A binder for this site on DsbA, a disulfide bond formation protein from Actinomycetota, has a mixed surface to deal with. Aliphatic and aromatic side chains lie close to charged ones, so it must cover greasy patches without stranding polar groups away from water. All structures and binding outcomes here are computational estimates, and none has been measured.

Target sequence: MAQRSARVVAPELVPGGTTEDGDGILLGAGPAVDVYIDFLCPFCRRFEEASGAELEAIVDRGLGSVVYHPLGFLDRLSTTRYSSRAAAASGCAALFANQPEEGGPGLSDYQLAQLGVALGLDPGFARCIGDGRYLDWSVFVTARAVEHGVTGTPSVFVDGISVPANGQMISAALEEISR

The starting design, a 69-residue minibinder with three helices: GSFNKFRLYRLLMRFLFLLMKKDSKEDREFAKEFFDLLEELAETDDDEEKKKILDEMEKLLIKAERKNQ

This is the structural model for those sequences.
């Protein structure tokens, strides 16, 4: 078995609502659909347009979970490193989407940031993006994807098995696992 | 019913796909409108009103996506 060098280590700041390893944004529960995307990739935009609703339906119906791994693969196509900045911004989006509505004992880091907004500071999502809160996280997610052998986007795995980046194919793969 | 977090995350991803490298006056106005809706969403507790705000965010995205053609 080939052994890679030292495993990439997660940064101290990881968005709420990520997987146990911290390298993907987790939506739902059940067999995992891992989705690797880059916000500069036009195929990823088309995948979202064509299949995003199917992924949402999979989670709504309790058939599986979706894990998004936003990558900075295409930074060299941008003078501002947009792939990495957008990946970091998606961490801010995950924090916003997964934390504020559910409540519970204690406050998350996101809820504490929202208190700052309520006290007249900048909006939490916009401030999170502007501060680059999850830039180190975006580098980590990208490095973990390389460790897993991901070489292009979109890439989709259902329960660890590569499948075409297509909602119907993803649903079919989940049904096969349920047997 | 419960608030659909996945729908919100998808709307945020669509926003990020649109504004990846644009900085026109129209892009800044779109972004401000989108952030204003997010702030309204954060201040809203009622699930039916949250759903209406998500509908508004989606309408804004569709309009912006057509201009990005």
């Amino acid at each position: 078995m080939a052994q890679r060098s030292a495993r990439v280590v997660a940064p101290e700041l990881v968005p709420g609502g990520t997987t146990e390893d911290g390298d993907g944004i987790l939506l739902g529960a059940g067999p995992a659909v891992d989705v690797y995307i880059d916000f500069l990739c036009p195929f990823c935009r088309r995948f979202e347009e064509a299949s995003g609703a199917e992924l949402e339906a999979i989670v709504d119906r309790g058939l599986g979970s979706v894990v998004y791994h936003p990558l900075g693969f295409l930074d060299r196509l941008s003078t501002t490193r947009y792939s990495s900045r957008a990946a970091a911004a998606s961490g801010c989006a995950a924090l916003f989407a997964n934390q504020p509505e559910e409540g519970g004992p204690g406050l998350s880091d996101y809820q504490l940031a929202q208190l700052g907004v309520a006290l007249g500071l900048d909006p939490g999502f916009a401030r999170c993006i502007g501060d680059g809160r999850y830039l180190d996280w975006s580098v980590f997610v990208t490095a973990r994807a390389v460790e897993h052998g991901v070489t292009g986007t979109p890439s989709v795995f259902v329960d660890g098995i590569s499948v075409p980046a297509n909602g119907q194919m993803i649903s079919a793969a989940l049904e096969e696992i349920s047997r | 019913g419960s608030f659909n977090k996945f729908r919100l995350y998808r709307l945020l991803m669509r926003f990020l796909f649109l504004l990846m490298k644009k900085d026109s006056k129209e892009d800044r106005e779109f972004a401000k409108e989108f952030f204003d809706l997010l702030e309204e969403l954060a201040e809203t507790d009622d699930d039916e009103e949250k759903k209406k705000i998500l509908d508004e965010m989606e309408k804004l995205l569709i309009k912006a996506e057509r201009k990005n053609q």

Each round makes replacements in the binder and is compared with the current lead, initially the starting design.

## Round 1: positions 19 and 38

What does L19→V + L38→S do?

Result: The pair is predicted to be harmless, and the current lead stays. In the loop after helix 1, V19 rests against target Y82, which leucine only grazed. On helix 2, S38 keeps leucine's contacts with target F96 and F125, suggesting that this position need not be large and hydrophobic.

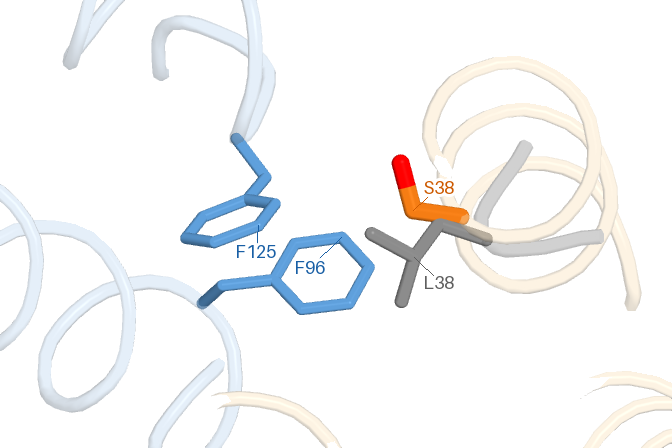
L38→S beside target F96 and F125, with the old side chain gray, the new one orange and target residues blue. Here and below, any dashes link polar atoms that lie close in one sampled model; a bond that most other predictions lack is treated as absent in the text.

## Round 2: positions 6 and 18

How does F6→L + L18→A fare?

Result: The predicted effect is negative. On helix 1, F6 fills a largely hydrophobic patch formed by target L27, L55, E56, V59, V66 and Y68. Leucine loses L55 and V66, and the binder shifts. A18 gives up only a marginal contact with target R45, so the missing ring is the likelier cause.

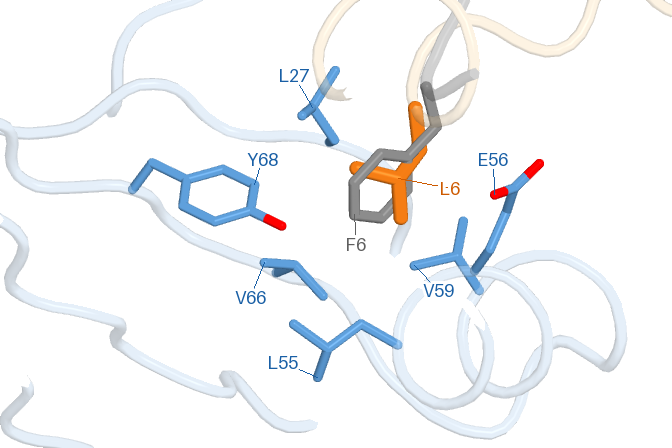
F6→L among target L27, L55, V59, V66 and Y68.

## Round 3: positions 9, 10, 19 and 38

What follows from Y9→V + R10→S + L19→V + L38→H?

Result: These are expected to reduce affinity sharply. Y9, on helix 1, spans target I25, L27, Y68, S90, A93 and A94, whereas valine reaches only L27. Its neighbor R10 forms salt bridges with target E48 and E56, while serine manages just a hydrogen bond to E48. Positions 19 and 38 keep their partners, pointing suspicion at 9 and 10.

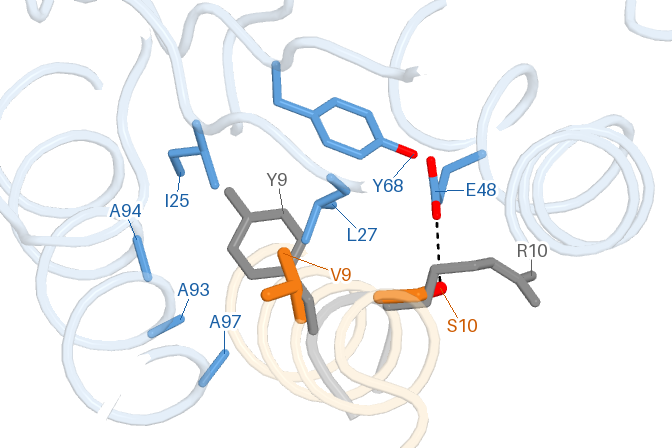
Y9→V + R10→S with target I25, L27, E48 and Y68.

## Round 4: positions 4 and 28

Does N4→A + R28→E matter?

Result: The predicted effect is neutral, and neither is kept. Alanine drops the hydrogen bonds from N4, just before helix 1, to target E56 and D60. Water may readily stand in for these. Position 28 has no lasting target contact with either charge.

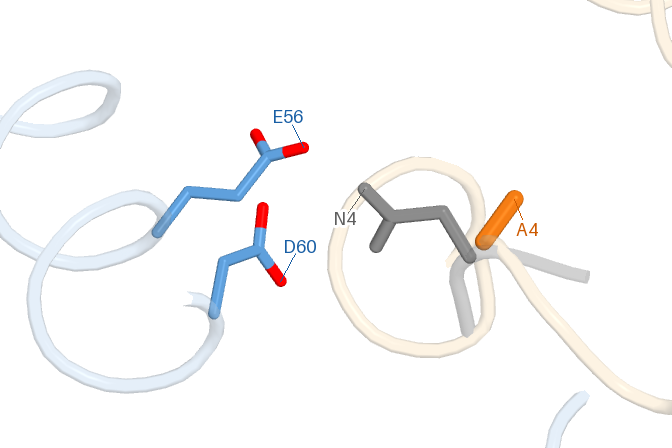
N4→A near target E56 and D60.

## Round 5: positions 17 and 41

What comes of F17→W + L41→V?

Result: This pair is predicted to be harmful. Late in helix 1, W17 meets the same target residues as phenylalanine: F39, C44, R45 and E48. V41 loses a faint touch on target F96. The larger ring may fit less well, but the contacts do not explain the decline.

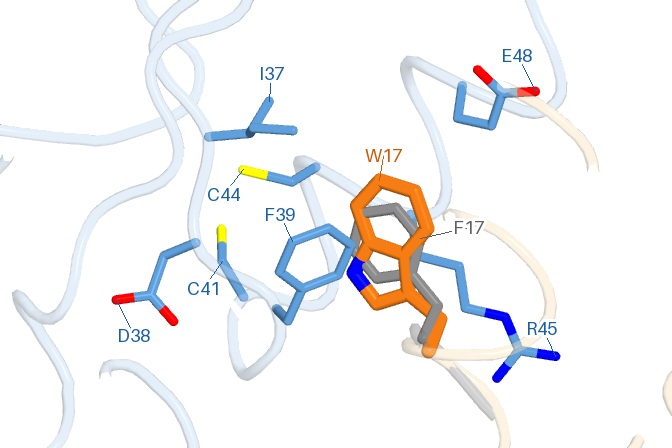
F17→W beside target F39, C44, R45 and E48.

## Round 6: positions 10, 35, 50 and 68

How does the binder take R10→I + F35→L + K50→R + N68→S?

Result: The predicted effect is strongly negative. I10 touches target Y68 but cannot replace arginine's salt bridges or its hydrogen bond to the target G52 backbone, probably the main cost. On helix 2, L35 retains target F125 but loses A126. S68 gains a hydrogen bond to target R45, and position 50 stays clear of the interface.

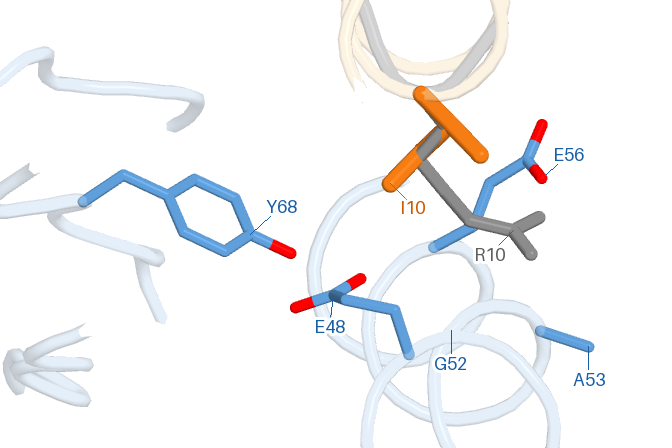
R10→I with target E48, G52, E56 and Y68.

## Round 7: positions 3, 9, 16 and 38

What happens with F3→R + Y9→M + L16→T + L38→V?

Result: Affinity is expected to fall steeply. M9 loses target Y68 and S90, while T16, on helix 1, trades target A89 and S90 for A86. Both may leave the hydrophobic surface less well covered. R3 reaches target D60, and V38 keeps leucine's partners.

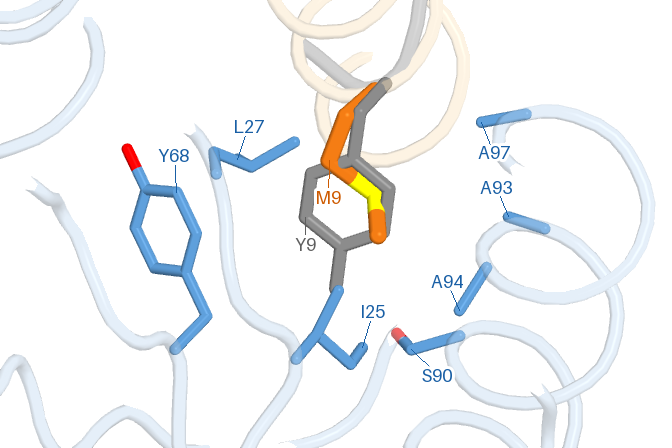
Y9→M among target I25, L27, Y68, S90 and A93.

## Round 8: positions 6, 10, 20 and 21

Where does F6→I + R10→H + M20→I + K21→W lead?

Result: The combination is predicted to be harmful. I6 misses target L55 and Y68. H10 hydrogen-bonds to target G52, E56 and Y68 but forms no salt bridges, as suits a mostly neutral side chain. In the loop, I20 leaves target L40 and Y82, while W21 finds Y82 and I129. The new contacts apparently do not offset the losses.

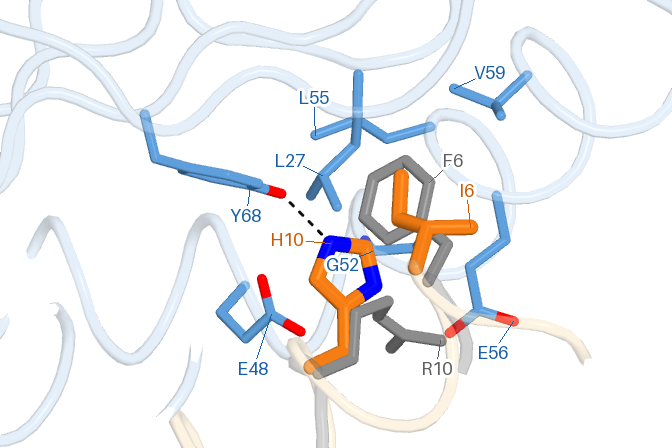
F6→I + R10→H with target L27, E48, L55, E56 and Y68.

## Round 9: positions 3, 9, 20 and 35

What is the effect of F3→R + Y9→F + M20→A + F35→M?

Result: They are predicted to be harmless, leaving the current lead in place. F9 keeps tyrosine's partners except target S90, so the hydroxyl seems dispensable. M35 still covers target F125 and A126. A20 retains target Y82 but not L40, and R3 merely brushes target E56 and D60.

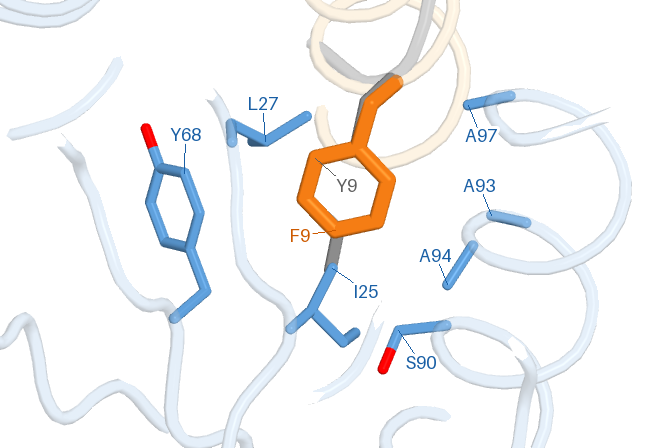
Y9→F among target I25, L27, Y68, S90 and A93.

## Round 10: positions 3 and 42

How does F3→I + A42→H turn out?

Result: The pair is expected to reduce affinity. Neither residue at position 3 holds the target. On helix 2, H42 meets target F96 as alanine did, but the binder shifts and its M20 loses target Y82. Histidine may be too bulky here.

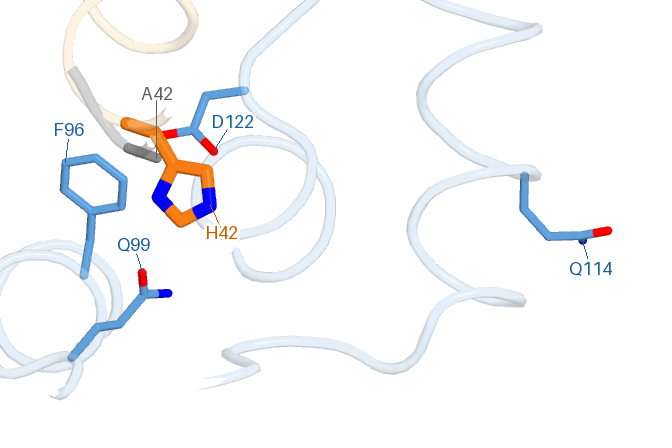
A42→H near target F96, Q99, Q114 and D122.

## Round 11: positions 6, 14, 35 and 42

What does F6→L + R14→E + F35→Y + A42→L bring?

Result: A strongly negative effect is predicted. L6 loses target V66 and Y68. On helix 1, R14 lay against target E48, and glutamate abandons that contact, plausibly through charge repulsion. Y35 and L42 keep the old partners, though position 42 again gains bulk.

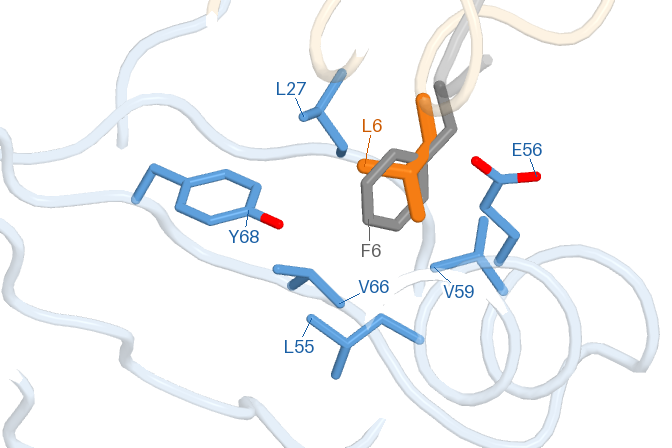
F6→L with target L27, L55, V59, V66 and Y68.

## Round 12: positions 10 and 65

How does R10→N + E65→Y compare?

Result: The pair is predicted to be very harmful. N10 hydrogen-bonds to target E48, but the salt bridges disappear. On helix 3, Y65 meets target E49, where glutamate barely reached target R45. Position 10 again appears to need length and positive charge.

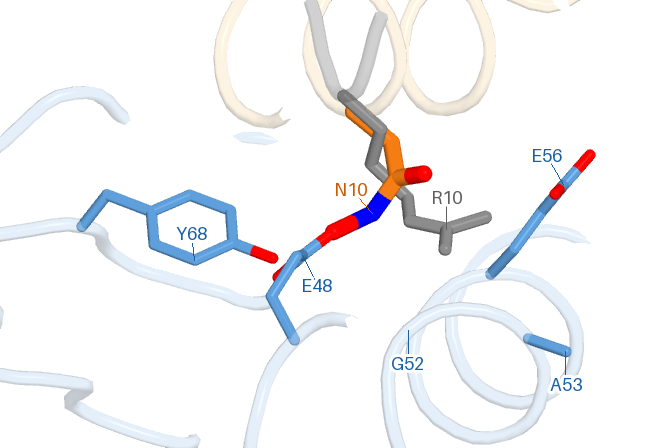
N10 from R10→N, with target E48, G52 and E56.

## Round 13: positions 9, 12, 35 and 45

What results from Y9→F + L12→M + F35→M + D45→T?

Result: Together they are expected to enhance affinity, and all enter the current lead. On helix 1, flexible M12 adds target F96 to leucine's partners, A93 and F125. F9 and M35 behave as in round 9, and T45 sits in a loop off the interface. Fuller packing by M12 is a plausible explanation, though it is never tested alone.

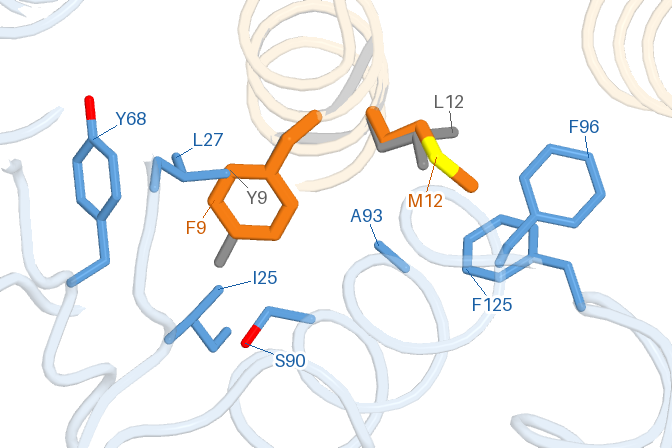
Y9→F + L12→M with target L27, Y68, A93, F96 and F125.

## Round 14: positions 19 and 20

What does L19→F + M20→L change?

Result: The predicted effect is positive, and both are carried forward. L19 only skimmed target Y82, but F19 lies against target L40, S78 and Y82. L20 gives up methionine's contacts with L40 and Y82, so the ring appears to take over that patch. Binder N68 also gains a hydrogen bond to target R45.

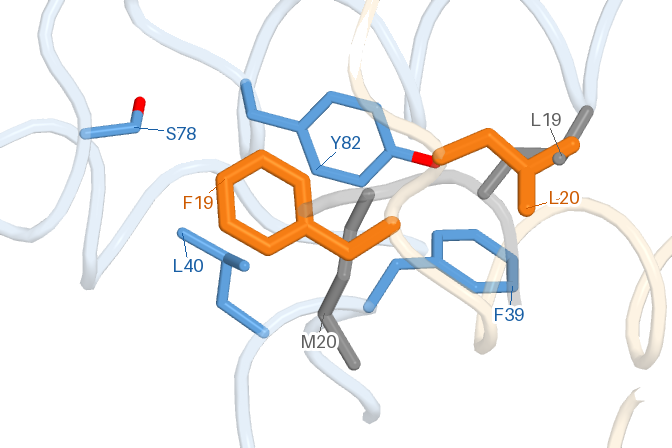
L19→F + M20→L beside target L40, S78 and Y82.

## Round 15: positions 3, 6, 13 and 42

How does the current lead respond to F3→Y + F6→T + M13→Y + A42→L?

Result: A large loss of affinity is expected. Small, polar T6 keeps only target E56 and V59, probably leaving its patch underfilled. On helix 1, Y13 adds target I37 and E48 to F39 and Y68. Y3 makes a backbone hydrogen bond with target E101, and L42 stays on target F96. Added contacts do not guarantee a better fit.

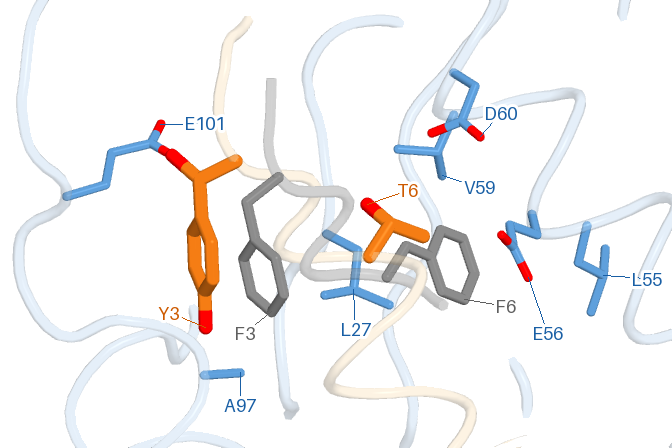
F6→T + F3→Y with target L27, L55, V59 and E101.

## Round 16: positions 5, 14, 17 and 69

What comes from K5→S + R14→K + F17→Q + Q69→D?

Result: The predicted effect is severely negative, and the binder shifts. Polar Q17 leaves target F39, C44, R45 and E48, making only a backbone hydrogen bond with Y82, which is likely a major loss. K14 misses target E48 despite its charge, S5 loses the hydrogen bond to target N98, and D69 drifts from target R45.

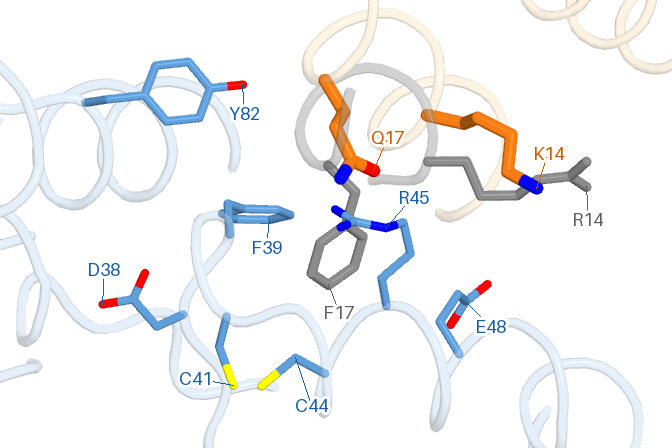
F17→Q + R14→K near target F39, C44, R45 and E48.

## Round 17: positions 20 and 39

Does L20→A + E39→G make a difference?

Result: It is predicted to be very harmful, although neither original residue steadily contacts the target. The binder shifts, and A20 meets target L40 and Y82 while F19 loses its patch. Alanine was tolerated in round 9, before F19 arrived, so L20 may support that ring. Alternatively, glycine may loosen helix 2.

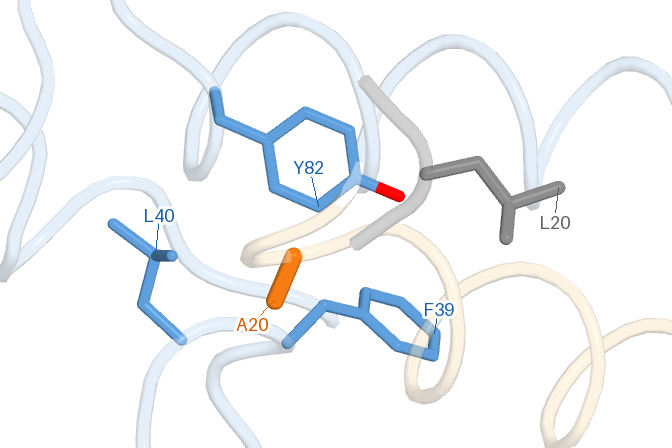
L20→A near target F39, L40 and Y82, with the old binder laid onto the new pose.

## Round 18: positions 7, 9, 18 and 50

What about R7→D + F9→M + L18→F + K50→V?

Result: These are expected to reduce affinity greatly, and the binder cannot be placed reliably enough to read new contacts. R7 lay against target E56, which might repel aspartate, and M9 removes a well-seated ring. L18 and K50 had only marginal contacts.

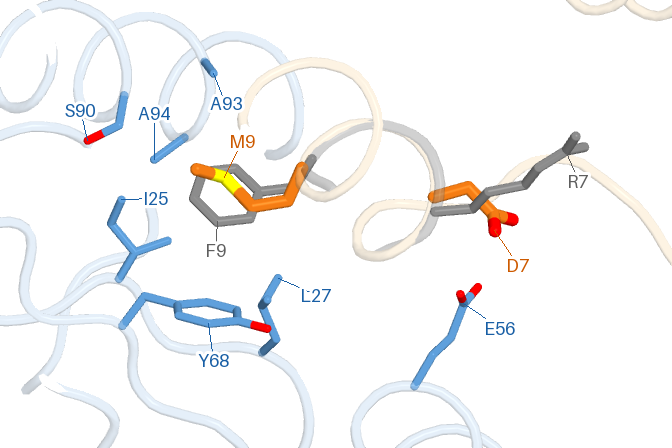
F9→M + R7→D with target I25, L27, E56 and Y68.

## What the target wants

The best design comes from round 14 and carries Y9→F + L12→M + L19→F + M20→L + F35→M + D45→T. It is predicted to bind better than the start, with a confidently modelled interface.

Final sequence: GSFNKFRLFRLMMRFLFLFLKKDSKEDREFAKEFMDLLEELAETTDDEEKKKILDEMEKLLIKAERKNQ

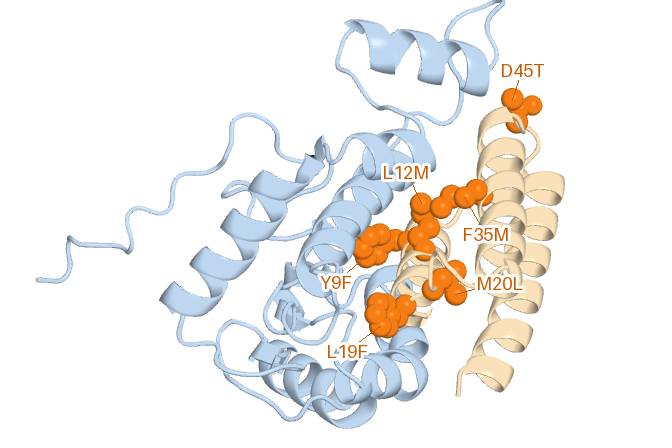
The final complex, with the target pale blue, the binder pale orange and side chains that differ from the start as orange spheres.

The predictions favor an interface carried by binder helix 1: phenylalanine at 6 against target L55 and V66, phenylalanine or tyrosine at 9 against target L27 and Y68, and phenylalanine at 17 against target F39. Amid these rings, arginine at 10 bridges target E48 and E56, while M13 and L16 supply hydrophobic filling. The favored combinations add M12 near target F96, and F19, alongside L20, over target L40 and Y82.

Binder positions 4, 28 and 38 look more forgiving. The predictions argue against shrinking the helix 1 rings or replacing R10. More tentatively, since the replacements come in groups, they discourage tryptophan at 17, bulk at 42, glycine in helix 2, and acidic side chains facing the target's glutamates.